# A nanobody against scm-like with four MBT domains protein 1

The target is scm-like with four MBT domains protein 1 isoform X1, from Stegodyphus dumicola.

Target sequence: MELCFSAKVNDLFKVTTVIKEISHLESNPLDWSVEEVVKYLQKTDCAPLAPLLKDQEIDGQALLMLNIANVQEYLHLKPEPAKKFCCLIKSLKIEFFTHFTV

Starting nanobody, numbered sequentially along the chain: QVQLQESGGGLVQAGGSLRLSCAASGRTFSNYAMGWFRQAPGKEREFVAAIDEDDTISYDADSVKGRFAISRDNAKNTVYLQMNSLKPEDTAVYYCAALILSLKGGEVTPTIYWGQGTQVTVSS

The predicted pose of the binder on its target:
């Protein structure tokens, strides 16, 4: 999850250089069911969150609208799991942008 | 309404560098994923690079990886594409694009805004 810790332009601290790889999406994440969201998470470092997302019935539309504030407030995640999950959501949004909006 | 204005294109020799800029106006910039796409003559428009709303995640196409870098300055509502080690194959019109996800009638609706494009020509 290198990009989740990447420095902003003015940041003096250099984050570990692991390059975020965007996997090719097989389908439009806005159309994903709760089960499809769960299956997607199980392939990532966020797999431990899959039962929580199932319990909260998070589908693809809800997933793409999550941000750090609502993840912490409604899902009660500690800061590090919340950051990791939000990085996953942001990378999914970018992959959507690159593959399904052209 | 969002308006995007590209600048910084031009003619450059192979191996050279250019920096493209895209200024966004109309809505708060922090709600946009931003990207660069390009279209060479006779080809379909292709993805070049994209960056998320708060500059934490970016992605480059394989063809430009290691040579191009996208960045953004949210205070100036501007996204940049630094293009290094340019090749004749990079010759194209470069388009800035913005993605907004919004709720309409309880459904998430994506909207894409495009700039007019800026020509980049790389001579051998």
């Amino acid at each position: 999850m290198e990009l989740c810790f990447s420095a902003k332009v003015n940041d003096l601290f250099k984050v570990t250089t692991v390059i975020k790889e965007i996997s090719h999406l097989e389908s439009n994440p806005l159309d994903w069911s709760v089960e499809e969201v769960v299956k997607y998470l199980q392939k990532t470092d966020c797999a431990p969150l899959a039962p929580l997302l199932k319990d909260q019935e998070i589908d693809g539309q809800a997933l793409l609208m999550l941000n750090i504030a609502n993840v912490q407030e409604y899902l009660h995640l500690k800061p590090e799991p919340a950051k990791k999950f939000c990085c996953l959501i942001k990378s999914l949004k970018i992959e959507f942008f690159t593959h399904f909006t052209v | 309404q969002v308006q995007l204005q590209e600048s910084g294109g031009g003619l450059v020799q192979a191996g050279g560098s250019l920096r493209l800029s895209c200024a966004a106006s109309g809505r708060t910039f922090s709600n946009y994923a931003m990207g660069w796409f390009r279209q060479a003559p006779g080809k379909e428009r292709e993805f070049v690079a994209a960056i998320d709303e708060d500059d934490t995640i970016s992605y480059d196409a394989d063809s430009v990886k290691g040579r191009f870098a996208i960045s953004r300055d949210n205070a100036k509502n501007t996204v940049y594409l630094q293009m290094n080690s340019l090749k004749p194959e990079d010759t194209a019109v470069y388009y800035c694009a913005a993605l907004i996800l919004s709720l309409k009638g309880g459904e998430v609706t994506p909207t894409i805004y495009w700039g007019q494009g800026t020509q980049v020509t790389v001579s051998s």

Every structure and binding effect described here comes from computation, and none has been measured.

## CDR3 and its nonpolar partners

The first mutant is D52E+L99K+I112L. The binder's D52, in CDR2, forms a salt bridge with target K90. In CDR3, L99 rests on target F96 and F97, and I112 on target F97 and T101. In terms of binding the target, these swaps presumably make the binder far inferior to the running best, here the starting design. No reliable bound structure emerges. Burying a charged lysine against aromatic rings is a plausible cost, though the swaps cannot be judged separately.

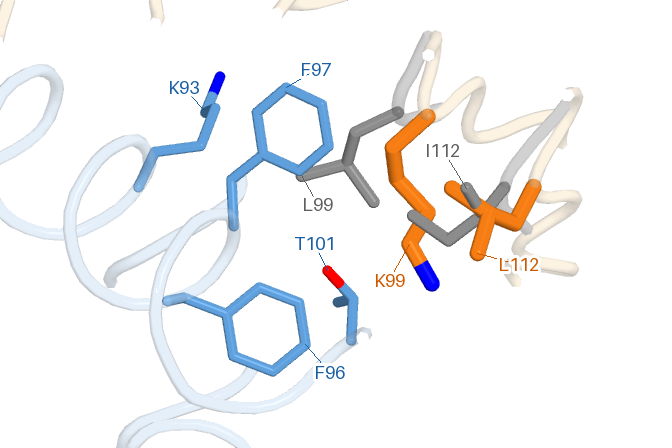
L99K and I112L, laid onto the earlier pose near target F96, F97 and T101, with old side chains gray, new ones orange and target residues blue. Each close-up shows one of several predicted models, with close polar atoms joined by dashes; only those that persist from model to model count as bonds in the text.

L99P changes only the leucine that meets target F96 and F97. In this model, the swap appears to leave the binder worse at binding the target. Its placement is uncertain, but proline has less reach than leucine and restricts the backbone, so it may both uncover the rings and distort CDR3.

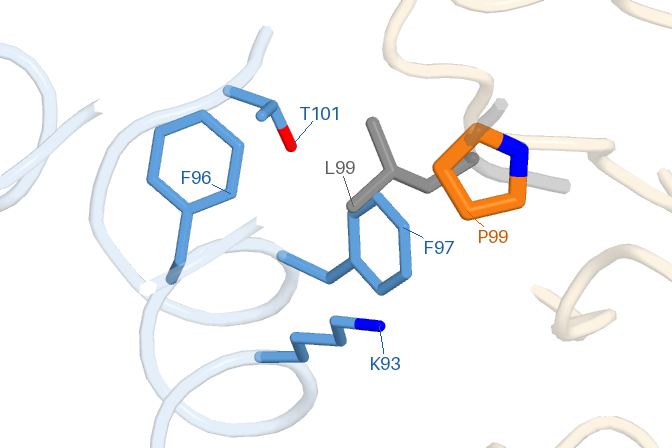
L99P beside target K93, F96, F97 and T101.

L101I+I112R alters the binder's L101, which lies against target K93, and I112, which touches target F97 and T101. The predicted consequence is greatly weakened binding. With no dependable pose, the cause is open: arginine may bring charge into a nonpolar contact, or isoleucine's branch near the backbone may fit poorly.

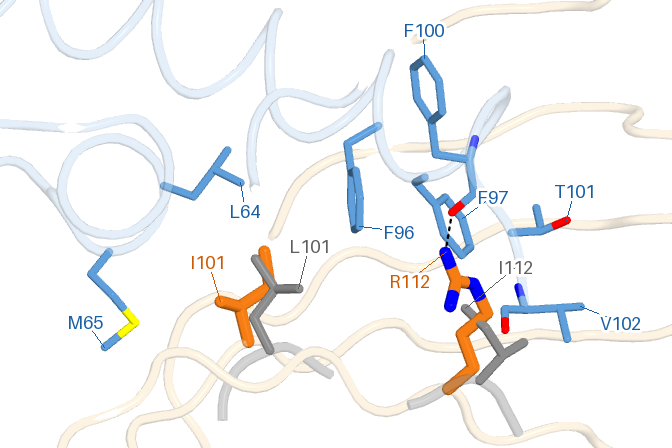
I112R and L101I among target L64, M65, F96, F97, F100 and T101.

G106N adds a side chain to a CDR3 glycine that only grazes target Q61. Set against the running best, the mutant is indistinguishable in computed binding, and glycine stays. Asparagine grazes Q61 too, suggesting a peripheral position with room for an amide but little use for one.

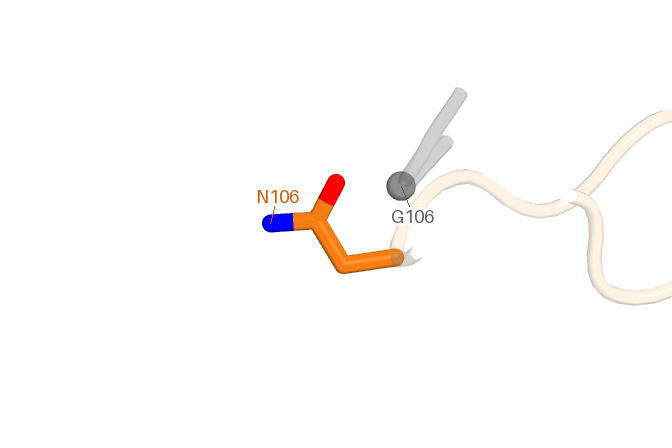
G106N, with the old binder laid onto the new pose and no target residue close enough to draw.

V108W replaces a CDR3 valine that nestles against target L30, Q61 and M65 and makes a backbone hydrogen bond to Q61. Should this swap be made, recognition of the target is expected to deteriorate. The new contacts cannot be assigned, but an indole ring is probably too bulky for a site that accommodates valine.

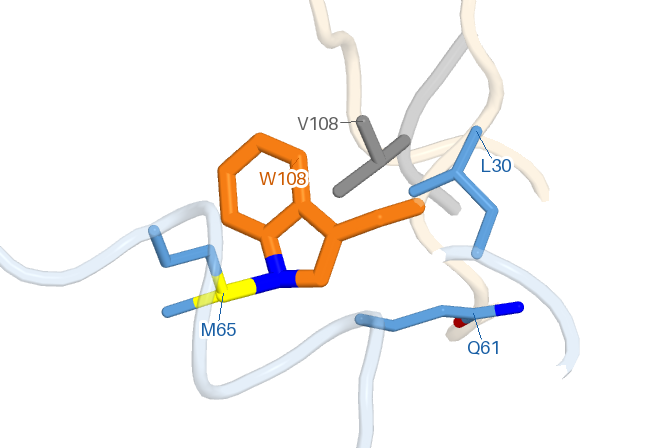
V108W beside target L30, Q61 and M65.

## CDR2 and the helix around target K90

I57T+V108I changes the same valine together with I57 in CDR2, which contacts target C4, C87, K90 and S91. For binding the target, the pair presumably makes the binder inferior to the running best. The mutant has no convincing pose. Threonine offers less nonpolar surface at 57 and isoleucine needs more room at 108, and either could be responsible.

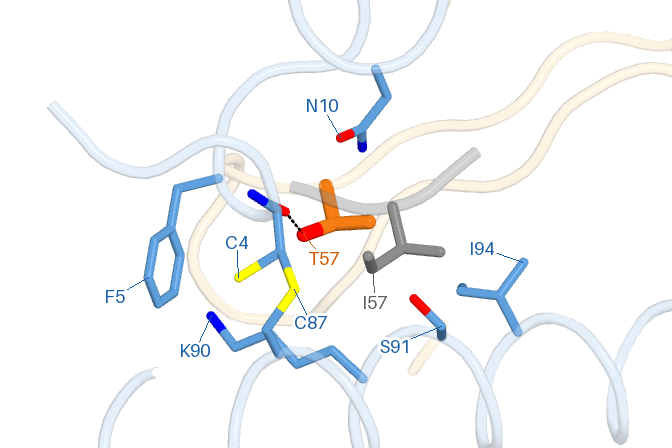
I57T near target C4, C87, K90, S91 and I94.

D52S removes the binder aspartate that pairs with target K90. In this model, it appears to leave the binder better at binding the target, and the mutant becomes the running best. Serine merely brushes target I94, so its contacts do not explain the gain. Perhaps, with the binder's acidic E53, D54 and D55 close by, the carboxylate costs more in repulsion and lost hydration than its salt bridge repays.

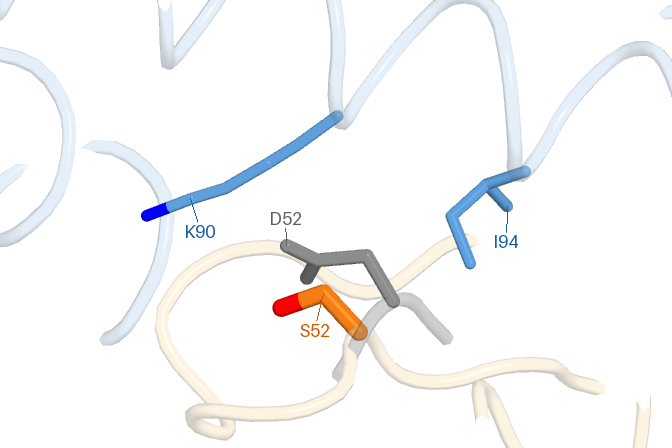
D52S beside target K90 and I94.

Next comes D55E+I57D+L101T. In the running best, D55 touches target K8, I57 meets target C87 and K90, and L101 lies against target L64 and K93. The modelled consequence is much weaker binding. No trustworthy complex is obtained. Trading hydrocarbon at 57 and 101 for shorter charged or polar groups likely sacrifices packing, although no single swap can be blamed.

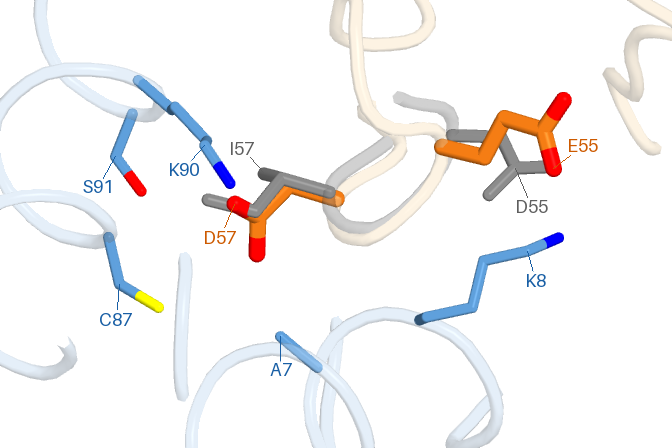
I57D and D55E, laid onto the earlier pose near target K8, C87, K90 and S91.

D55N+I57V+S58A revisits D55 and I57, with those same partners, and includes the binder's S58, which has no lasting target contact. Set against the running best, this mutant is superior in predicted binding, and all three swaps are carried forward. N55 has no steady partner, V57 sits against target K90 and S91, and A58 skims target T17 and I19. Keeping 57 nonpolar while shedding another negative charge may suit this surface, but the contributions are not separable.

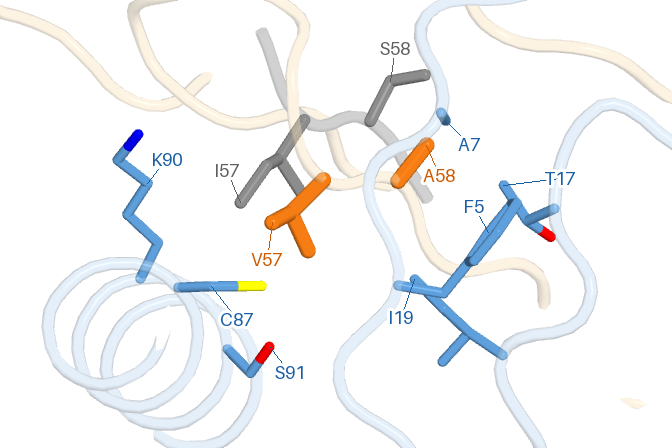
I57V and S58A near target T17, I19, C87, K90 and S91.

## The helix face bearing target K93, I94 and F97

S52K+L99Y+L101Y enlarges three binder residues. S52 now rests against target K90, L99 against target F96 and F97, and L101 against target L64 and K93. Should these swaps be made, recognition is predicted to deteriorate sharply. The bound arrangement is unresolved. The new lysine could repel target K90, and the tyrosines could overfill spaces suited to leucine.

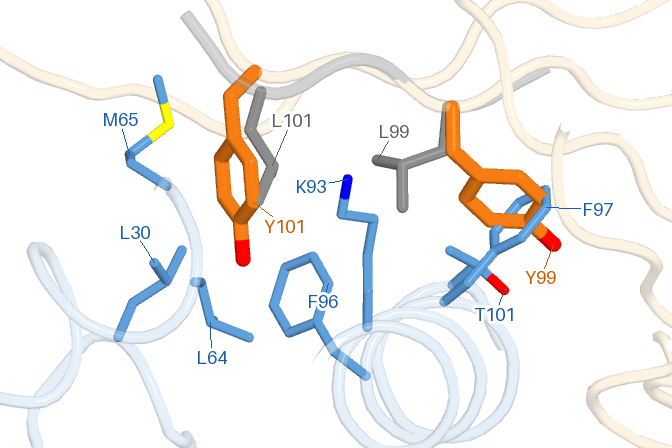
L101Y and L99Y, laid onto the earlier pose near target L64, K93, F96 and F97.

A33V adds two methyl groups to a CDR1 alanine that touches target F97. In terms of binding, the swap presumably makes the binder superior to the running best, and it is kept. V33 reaches target K93 as well as F97. Elsewhere, V57 gains contact with target I94, and the backbone of A58 hydrogen-bonds to that of target T17. The modest enlargement probably fills spare room beside the aromatic ring.

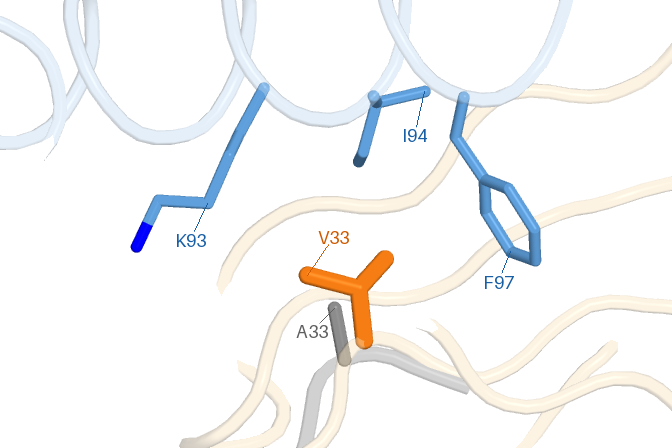
A33V beside target K93, I94 and F97.

V57S puts a small hydroxyl-bearing residue where the binder's valine meets target I19, K90 and I94. In this model, the binder appears to be left worse at binding the target. Serine makes only glancing contact with target E2, C4, C87 and K90, and the hydrogen bond between A58 and target T17 disappears. This lone swap suggests that 57 needs nonpolar bulk, consistent with the mutants carrying threonine or aspartate there.

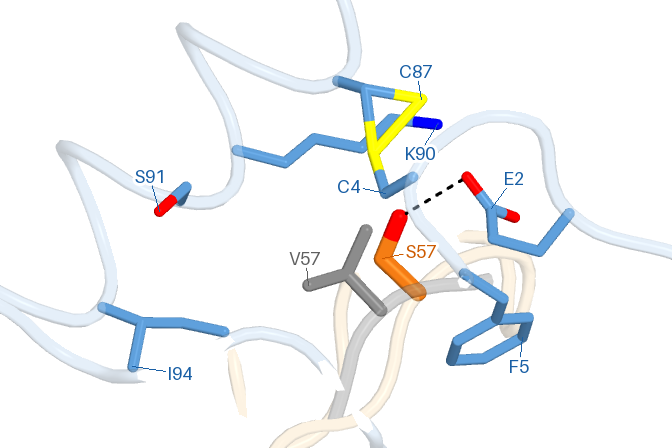
V57S near target E2, C4, C87, K90 and I94.

G35K+V57Q+Y59W changes that valine again, along with G35 in CDR1, which lies just within reach of target F97, and Y59 in CDR2, which covers target I19, I22 and I94. The expected consequence is severely weakened binding. K35 only grazes target F97, T98 and V102, Q57 meets target C4, K20 and K90, and W59 spreads over target K20, I22, S91 and I94. Although other contacts appear, framework F37 loses target F97, and S52 and D54 no longer press against target K90. The larger side chains may together pry apart central contacts that the new ones cannot replace.

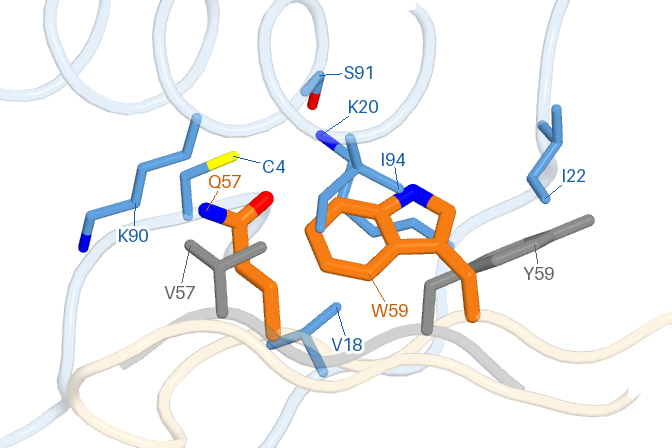
V57Q and Y59W near target C4, K20, I22, K90, S91 and I94.

Y59K+L99M replaces the same tyrosine and the CDR3 leucine lying on target F96 and F97. Compared with the running best, the mutant has superior computed binding and takes its place. K59 runs along target I94, E95 and T98 and forms a salt bridge with E95, while M99 keeps both phenylalanines. A50 moves from target I94 to F97, V57 gains target S91, and A58 loses its hydrogen bond to target T17. Lysine's hydrocarbon stem and charged tip seem well matched to this stretch of helix, and flexible methionine may mould to the rings, but neither swap is tested alone.

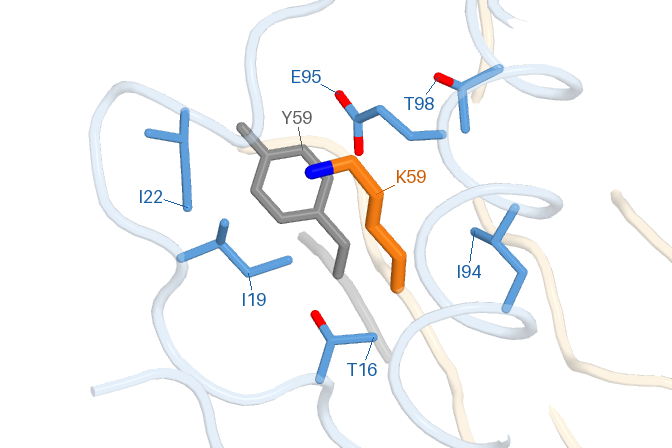
Y59K near target I19, I22, I94, E95 and T98.

## Across the interface, from target Q61 to K90

V33I+E107L+V108E alters V33, on target F97, and two CDR3 residues. E107 lightly touches target Q61, and V108 occupies the patch formed by target L30, Q61 and M65. With these swaps, recognition is expected to deteriorate greatly. I33 contacts target K93 and F97 and L107 remains marginal, but E108 keeps neither valine's packing nor its backbone hydrogen bond. The binder shifts, loosening its contacts with target K90, S91 and F97. A carboxylate at the largely nonpolar patch is the likeliest cause, though it is not isolated.

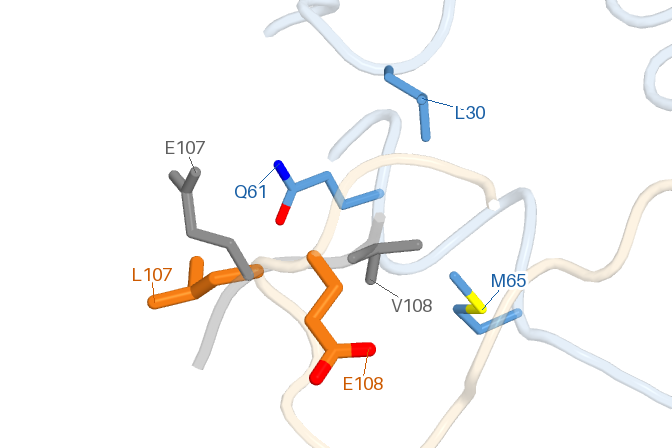
V108E and E107L beside target L30, Q61 and M65.

A97F places a ring on the binder's CDR3 residue 97, which touches the target's identically numbered F97. In this model, the swap appears to leave the binder worse at binding. The two phenylalanines meet, but the binder moves: V33 and A50 lose target F97, and V57 trades target I94 for C87. Despite added CDR3 contacts with target F96 and T101, the new ring seems to displace the residues that cradle target F97.

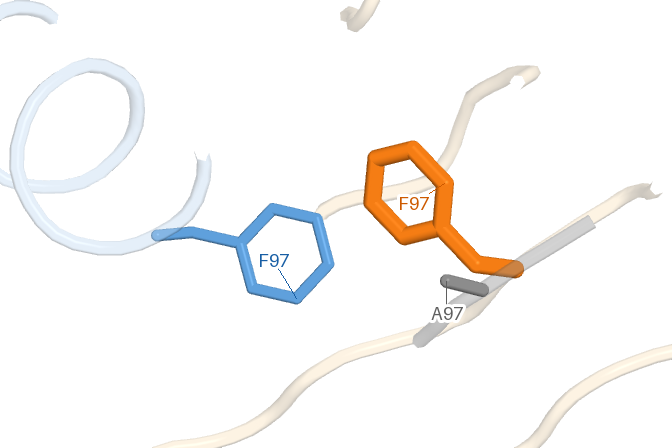
The binder's A97F beside target F97.

D54Y replaces a CDR2 aspartate that lies against target K90 and forms a salt bridge with it. In this model, the binder appears no better or worse at binding the target, and aspartate is retained. Tyrosine scarcely reaches K90. In a shifted pose, E53 gains packing and a backbone hydrogen bond to that lysine and L101 gains target F96, while P110 loses target L30 and I112 loses target F97. These changes may roughly cancel.

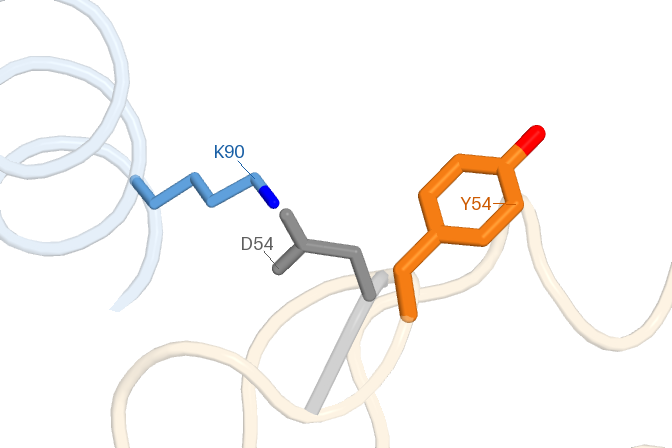
D54Y beside target K90.

## The interface as a whole

The best design overall carries A33V+D52S+D55N+I57V+S58A+Y59K+L99M. It is predicted to bind far better than the starting nanobody, and its interface is modelled with confidence.

Final sequence: QVQLQESGGGLVQAGGSLRLSCAASGRTFSNYVMGWFRQAPGKEREFVAAISEDNTVAKDADSVKGRFAISRDNAKNTVYLQMNSLKPEDTAVYYCAAMILSLKGGEVTPTIYWGQGTQVTVSS

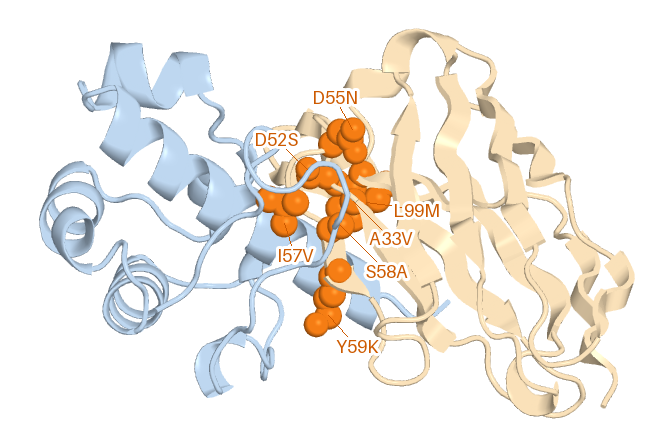
The final complex, with the target pale blue, the binder pale orange and side chains that differ from the start as orange spheres.

The predictions favor a close-fitting nonpolar cradle for target F96 and F97, built from the binder's V33, F37, A50, A97, M99, P110 and I112. Size matters within it: valine is preferred to alanine at 33, alanine to phenylalanine at 97, and methionine or leucine serves at 99. Nearby, they favor keeping leucine at 101, against target L64 and K93, and compact valine at 108, against target L30, Q61 and M65.

In CDR2, they favor small, neutral serine at 52, an aliphatic residue at 57 and, in combination with M99, a lysine at 59 that reaches target E95. The binder's E53 pairs with target K93, and D54 and T56 engage target K90, although the D54 salt bridge appears replaceable.

The predictions disfavor proline at 99, large rings at 97 or 108, and polar residues at 57. Charges at 99, 108 or 112 are tried only alongside other swaps, but every such mutant is predicted to bind far worse, so these positions are probably best left nonpolar.